The target is a phage envelope protein from Flavobacteriaceae.

Target sequence: MFTIEQIKEAHAKVQTGADFPNYIQDLIILGVKGYDTFINDGHVEYYGVNNYVVTSDEKYDVITVAPTANKERFIEFLVQHQEGQTDYLTFCNQAAQCGIAKWRVDIIEMTCTYLDQEEHEILIEKIPD

Starting nanobody, numbered sequentially: QVQLQESGGGLVAAGGSLRLSCAASGNVSDILITGWYRQAPGKERELVASISRTDYAKYADSVKGRFTISRDNAKNTVYLAMASLKPEDTAVYYCAAATRRFGDFGVRSERDFDYWGQGTQVTVSS

The predicted pose of the binder on its target:
């Protein structure tokens, strides 16, 4: 079963989004089925078969996630971030303000789903091949 | 899936002006950012300016105040208006588009641009 150390080794090769397809292939080889990134502190849960899960360390001090999702506002912040207007922590704070609790990458379906605190699917993006 | 065609290059005297055009066709709704890169002989290709689908524009320090990037959504065309041209601006200018996006992965480097035009020569004489 894969370890956090193996995932860190794979992730260390990622410098930009253009490296993501190779990262996904590394995760597939390791047996990772997907992962959840939690907005409140930045930790990641990586899951595999048979309910296997490994968890990364938190990446920043806890931020408060709003109780109600605002999809339209979130899409604006997401696009601004993807255009390079904001750094990662700024984007995470904006997502939290919009009620996004986590995003889920599903490697089988090749989707990125943004979820609120009640696990409602607020937005789904297709991950490009 | 996206094709880019540059036009508007040529020879111009120092201090002069040119306007480059980049016409996009194909799956143009996929474009998040269109950028102008340039490459002088023997130099690395460098970003000159970029503009997003939401009209967020960025400029290299070397051209700020002299170049203006804009878009015409109706024509699927991005323009680079170049004023106060200097011999140092001599290069092949390339239009590039970034279409890949998801999650926290955005456009941060040349490698994130997945479609490129053939280039148009700009020569600034002294």
């Amino acid at each position: 079963m894969f370890t956090i150390e193996q995932i860190k080794e794979a992730h260390a090769k990622v410098q930009t989004g253009a490296d993501f397809p190779n990262y996904i292939q590394d995760l597939i080889i390791l047996g990772v089925k997907g992962y959840d990134t939690f907005i409140n502190d930045g930790h990641v849960e990586y899951y595999g078969v048979n309910n296997y899960v490994v968890t990364s360390d938190e990446k920043y001090d806890v931020i408060t996630v709003a109780p109600t999702a605002n999809k339209e506002r979130f899409i604006e912040f997401l696009v601004q971030h993807q255009e390079g207007q904001t750094d990662y922590l700024t984007f995470c704070n904006q997502a939290a303000q919009c009620g996004i609790a986590k995003w889920r990458v599903d490697i089988i379906e090749m989707t990125c789903t943004y979820l609120d605190q009640e696990e409602h699917e607020i937005l789904i993006e297709k991950i490009p091949d | 899936q996206v094709q880019l065609q540059e036009s508007g290059g040529g020879l111009v005297a120092a201090g002069g002006s040119l306007r480059l055009s980049c016409a996009a066709s194909g799956n143009v709704s996929d474009i998040l950012i269109t950028g102008w890169y340039r490459q002088a002989p023997g130099k690395e290709r460098e970003l000159v300016a970029s503009i997003s689908r939401t009209d967020y524009a960025k400029y290299a320090d070397s051209v700020k105040g002299r170049f203006t990037i804009s878009r015409d959504n109706a024509k699927n065309t991005v323009y680079l208006a170049m004023a106060s041209l200097k011999p140092e601006d001599t290069a092949v200018y390339y239009c590039a588009a970034a279409t890949r996006r998801f999650g926290d992965f955005g456009v941060r480097s040349e490698r994130d641009f997945d479609y490129w035009g053939q280039g148009t020569q700009v020569t600034v004489s002294s």

All structures and outcomes here are computed, and none has been measured.

What do S52G, F102P, G103P and D104E do to the nanobody? S52 hydrogen-bonds to target E83, and in CDR3, F102 rests on target F20 and I127, G103 bonds to Q82, Y114 and E125, and D104 lies against Y88 and W103. The mutant is predicted to bind more tightly and becomes the incumbent. In a shifted pose, P102 keeps target F20, P103 meets F91, W103 and Y114, and E104 hydrogen-bonds to Y35 and W103. Prolines may stiffen the loop while glutamate reaches further, though no substitution is isolated.

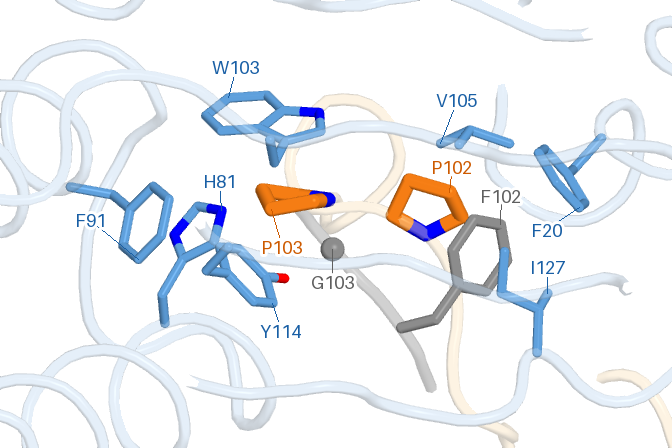
F102P and G103P near target F20, H81, F91 and W103, with old side chains gray, new ones orange and target residues blue. Here and below, any dashes link polar atoms that lie close in one sampled model; the text goes by what most predictions agree on, which may be fewer bonds.

What about G52N, where the CDR2 glycine only grazes target E83? It is expected to hurt. N52 bonds to E83, but the binder's T54 loses its hold there, suggesting that the added side chain displaces a useful neighbor.

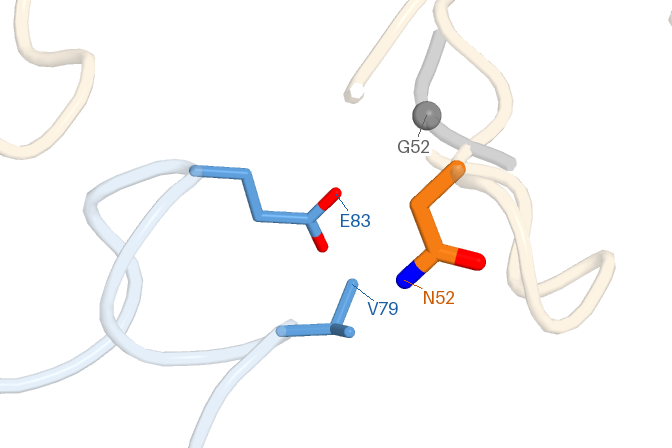
G52N beside target V79 and E83.

How do Y56I, P103Y, F105M and S109T fare? Y56 touches target Q85, P103 sits among aromatics, F105 covers V14, G17, F20 and Y23, and S109 brushes T16. Predicted binding is far weaker. No reliable pose emerges, so contacts cannot explain the loss.

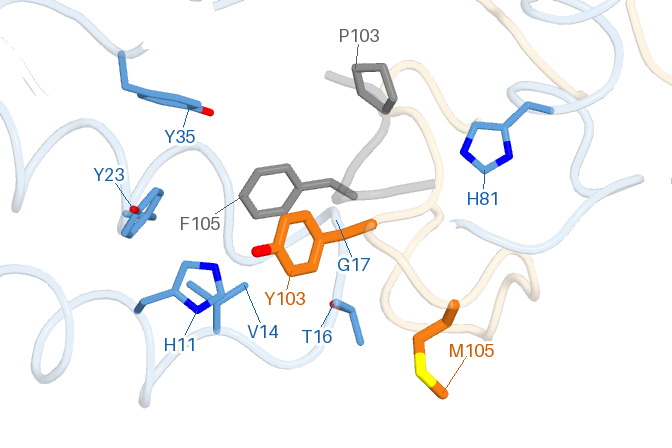
P103Y and F105M laid onto the earlier pose, near target V14, Y23, Y35 and H81.

Suppose we make T99S, R100Q, R101T and D112S? The first three positions contact target P128, and D112 bonds to the backbone of target G17. The set is predicted to impair binding. Q100 keeps arginine's contacts, but T101 and S112 give up their bonds to the target backbone, possibly loosening CDR3.

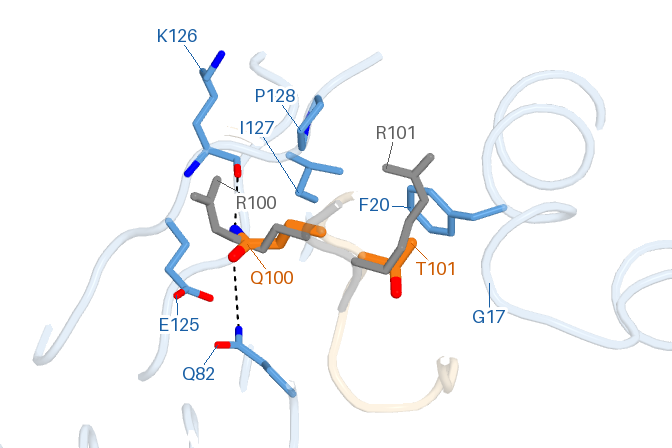
R100Q and R101T with target G17, F20, E125 and P128.

What follows from P103R, F105Y, R108G and R111K? P103 and F105 occupy aromatic patches, R108 skims target G84, and R111 forms a salt bridge with target D19. The mutant is predicted to bind much more weakly. The pose moves, and none of the new residues makes firm contact. A charged arginine probably suits proline's aromatic surroundings poorly.

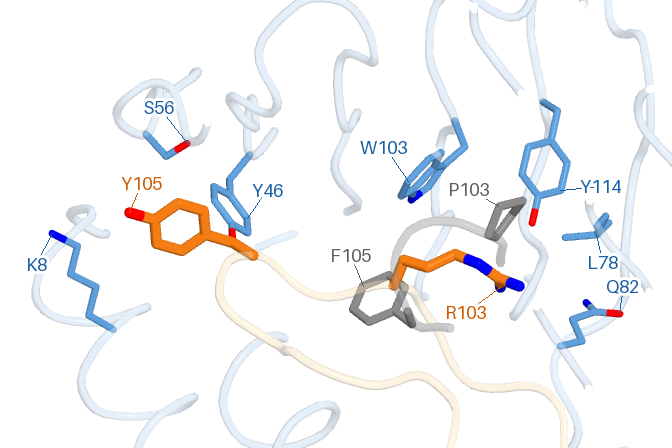
F105Y and P103R near target L78, Q82, W103 and Y114, with the old binder laid onto the new pose.

And I33M, G52P, S109A and R111S? I33 leans on target E83, G52 and S109 hardly reach the target, and R111 pairs with D19. These are expected to hurt. S111 trades the salt bridge for a backbone bond to target T16. P52 presses on E83 while the binder's R53 and T54 lose their backbone bonds to it, again suggesting crowding.

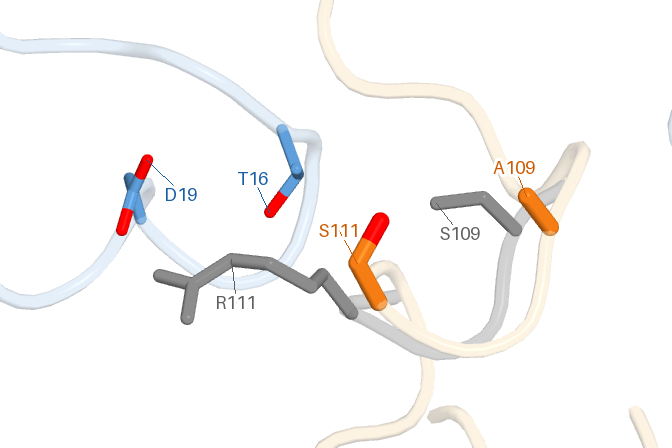
R111S and S109A with target T16 and D19.

Where do G52F, Y56K, T99V and E104A lead? G52 lies near target E83, Y56 on Q85 and T99 on P128, while E104 bonds to Y35 and W103. The prediction is weaker binding. Alanine cannot make glutamate's hydrogen bonds, and CDR2's backbone bonds to E83 vanish again; either loss could matter.

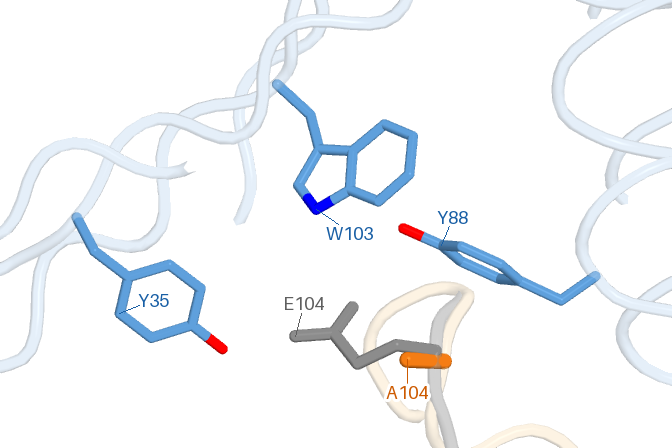
E104A with target Y35, Y88 and W103.

What if the substitutions are Y56L, P102Y, E104R and D112S? The old residues hold target Q85, F20, Y35 and G17, respectively. They are predicted to impair binding severely. The pose shifts, Y102 turns toward target H11, and R104 retains only Y88. Extra bulk and a reversed charge may unseat the loop.

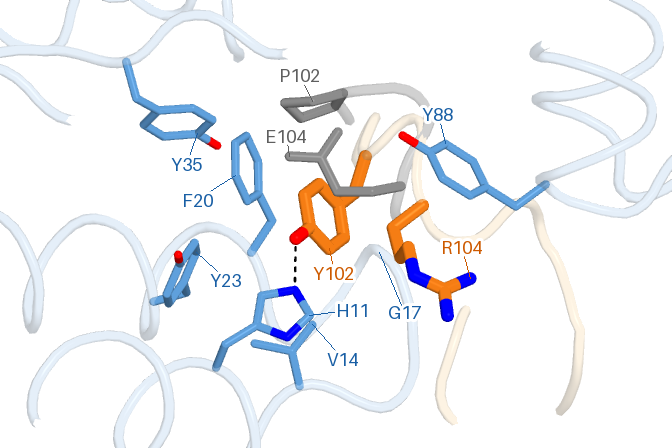
P102Y and E104R near target H11, F20, Y35 and Y88.

What does R111G do alone, given arginine's salt bridge with target D19? It is predicted to improve binding, and this mutant becomes the incumbent. G111 bonds through its backbone to target T16, and the binder's R101 settles against G17. The salt bridge is apparently dispensable, and glycine may let the loop sit closer.

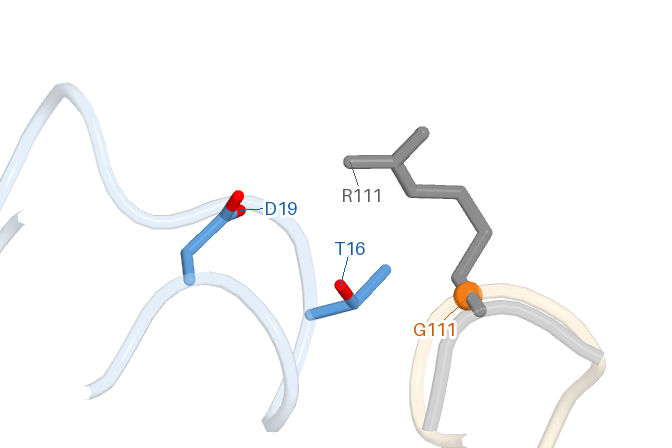
R111G with target T16 and D19.

How about Y56F, R101K, P103M and V107I? Y56 meets target Q85, R101 lies on G17 and F20, P103 bonds through its backbone to H81, and V107 skims Q82. The combination is expected to hurt greatly. Most contacts persist, and M103 even touches more of the target, but the H81 bond disappears. Proline's shape may count for more than added surface.

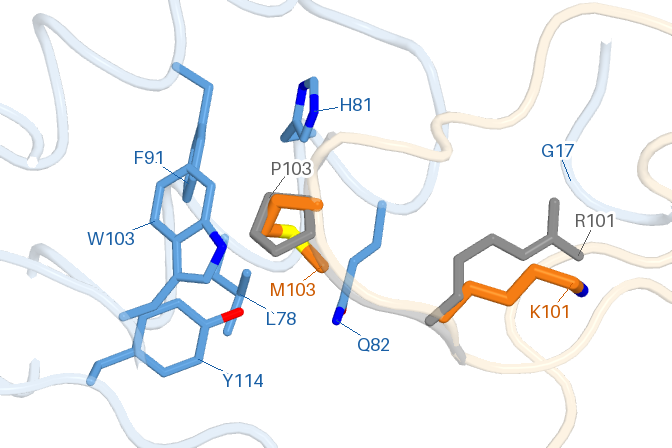
P103M and R101K with target G17, H81, F91 and W103.

What comes of R53N, E104G, R108P and G111S? R53 bonds to target Q82 and E83, E104 to Y35 and W103, and G111 to T16, while R108 brushes D87. Much weaker binding is predicted. G104 makes almost no contact, S111 drops the T16 bond, and the binder's P103 releases H81. Losing these polar anchors is a plausible cause.

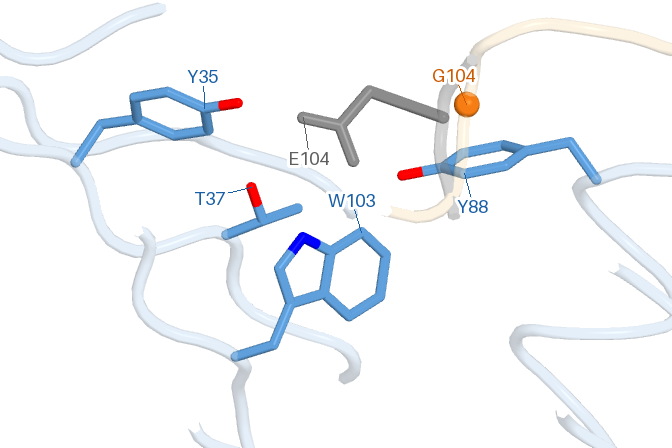
E104G with target Y35, T37, Y88 and W103.

What happens with D30S, L32V, R100W and G106E? In CDR1, D30 touches target P128 and L32 touches Q82; R100 lies along E125 and P128, and G106 hardly contacts anything. The mutant is predicted to bind more tightly and takes over as incumbent. W100 spreads across target F20, C112, I127 and P128 and hydrogen-bonds to E125, while E106 bonds to the backbone of Y88. Indole suits a nonpolar patch with an acidic edge, but all four substitutions share the result.

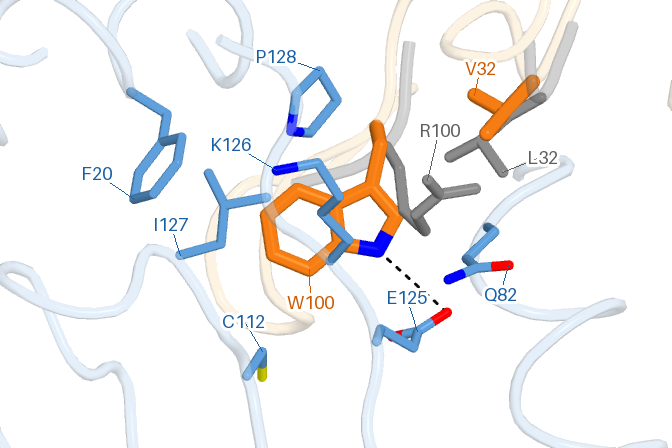
R100W and L32V with target F20, Q82, C112, E125 and I127.

What is the effect of D112N, at the aspartate bonded to target G17's backbone? It is expected to hurt badly. N112 loses that bond, and the binder's F105 slips off G17 and D19. G17 sits at the start of a helix, where free backbone NH groups probably favor a carboxylate over an amide.

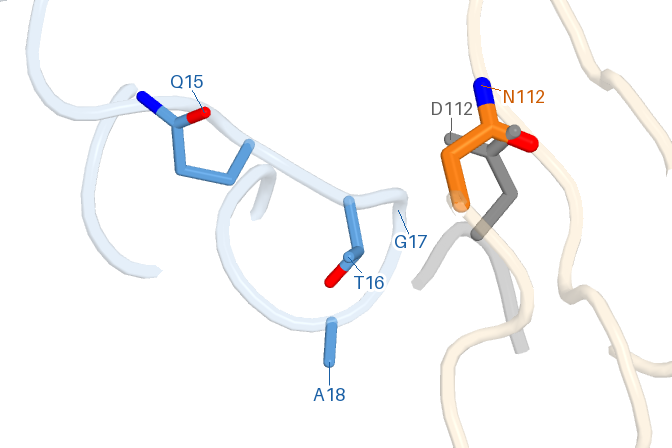
D112N with target Q15, T16, G17 and A18.

And F105S, where the ring covers target V14, G17, D19, F20 and Y23? This is predicted to impair binding sharply. Serine scarcely reaches the patch, and the binder's P102 and E104 also lose packing. The ring seems both to bury nonpolar surface and to brace its neighbors.

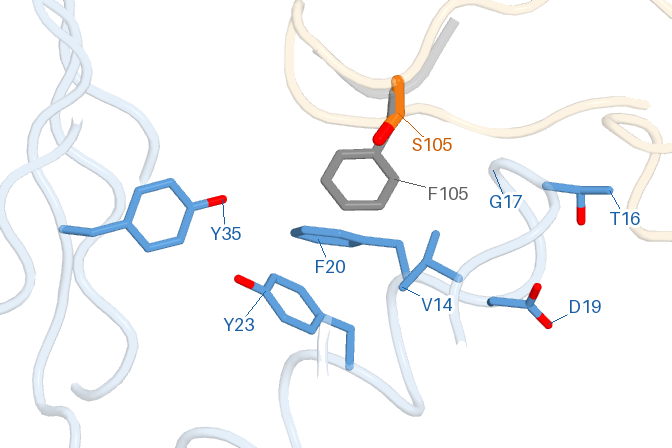
F105S with target V14, G17, F20 and Y23.

How does the incumbent respond to I33S, G52P, R53Y and Y56E? The first three positions gather at target E83, and Y56 rests on Q85. The mutant is predicted to bind more weakly. S33 gains a bond to E83, but the pose shifts, P52 and Y53 lean on target V79, and the binder's T54 lets go of E83. One new bond seems not to repay a displaced CDR2.

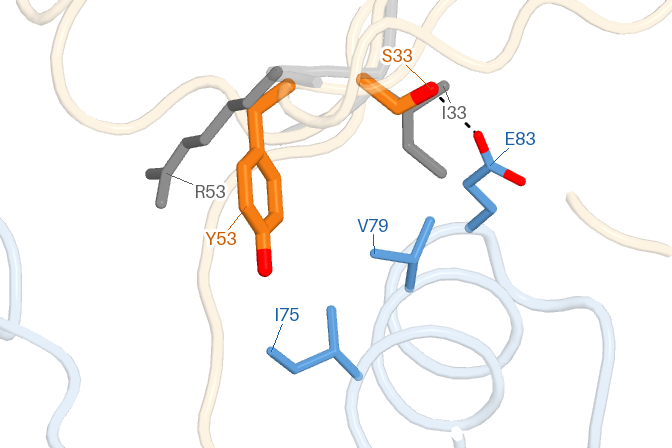
I33S and R53Y near target I75, V79 and E83, with the old binder laid onto the new pose.

What of P102F, F105M, E106L and D112N? P102 touches target F20 and V105, F105 covers the V14 patch, and E106 and D112 bond to the target backbone. Together they are expected to hurt greatly. F102 adds target I127, but M105 covers less and both hydrogen bonds go. D112N is very costly by itself, so the others are hard to judge.

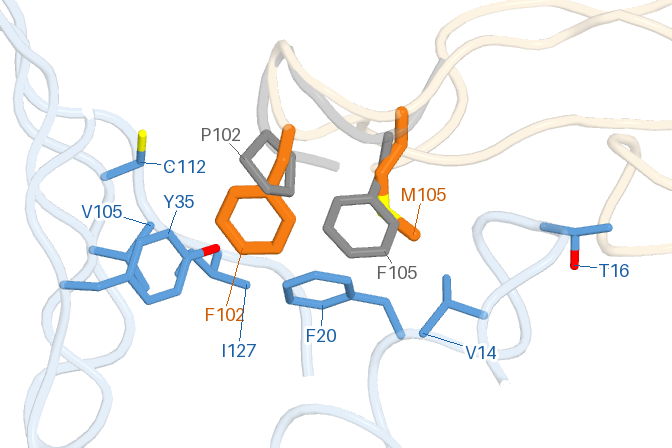
F105M and P102F with target V14, F20, V105 and I127.

Suppose we try T54S, W100Y, F105Y and E106G? T54 holds target E83, W100 and F105 both touch F20, and E106 grips Y88. This mutant is predicted to bind more weakly. S54 keeps its bonds, but Y100 leaves F20, Y105 loses Y23 while bonding to H11, and G106 loses contact. Retaining aromatic rings may preserve only part of the fit.

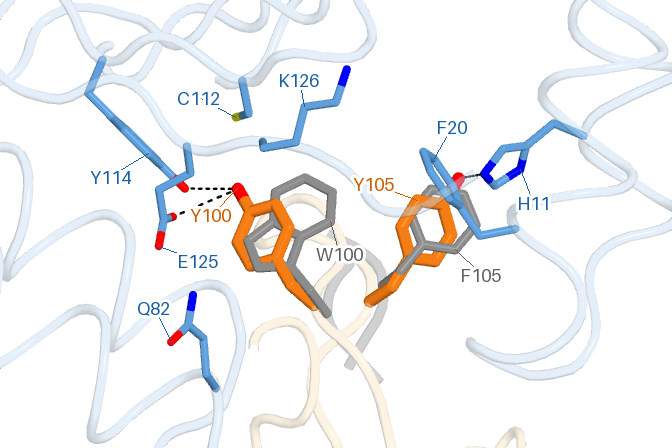
W100Y and F105Y with target H11, F20, Y114 and E125.

What do W100N, P102I, F105M and D112L bring? The first three positions surround target F20, and D112 bonds to G17. They are predicted to impair binding heavily. N100 keeps only target P128, M105 covers less, and L112 disengages, which probably outweighs I102's added contact with target C112.

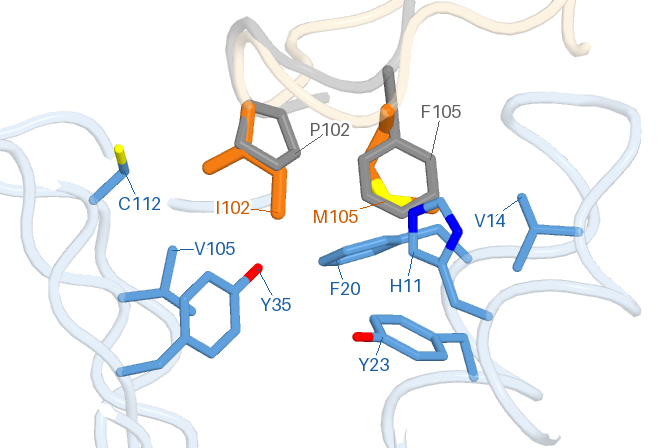
F105M and P102I with target V14, F20, V105 and C112.

The incumbent is the best design overall, carrying D30S, L32V, S52G, R100W, F102P, G103P, D104E, G106E and R111G. It has a confidently modelled interface and is predicted to bind far more tightly than the start.

Final sequence: QVQLQESGGGLVAAGGSLRLSCAASGNVSSIVITGWYRQAPGKERELVASIGRTDYAKYADSVKGRFTISRDNAKNTVYLAMASLKPEDTAVYYCAAATWRPPEFEVRSEGDFDYWGQGTQVTVSS

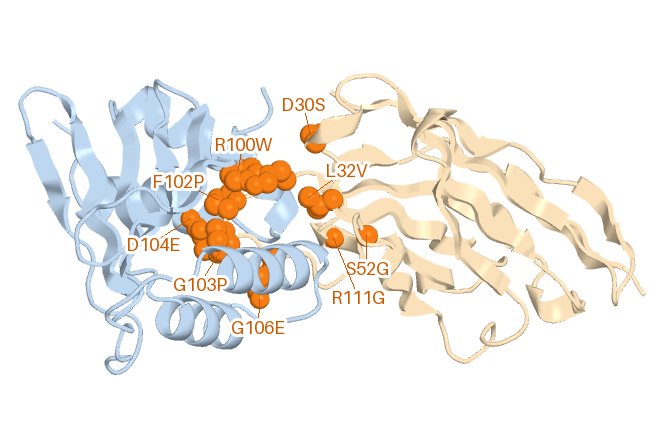
The final complex, with the target pale blue, the binder pale orange and side chains that differ from the start as orange spheres.

The predictions favor a CDR3 that combines nonpolar packing with well-placed acids. Single substitutions give the firmest support: phenylalanine at binder position 105 for target V14, F20 and Y23, aspartate at 112 for the G17 backbone, glycine rather than arginine at 111, and glycine at 52, seemingly leaving room for T54 to hold target E83.

Grouped substitutions also favor tryptophan at 100 against target F20 and I127, prolines at 102 and 103 against the neighboring aromatics, glutamate at 104 for target Y35 and W103, and glutamate at 106 for Y88. The models argue against crowding position 52, shrinking the rings at 100 and 105, replacing the acids at 104 and 112, or trading proline 103 for a bulkier side chain.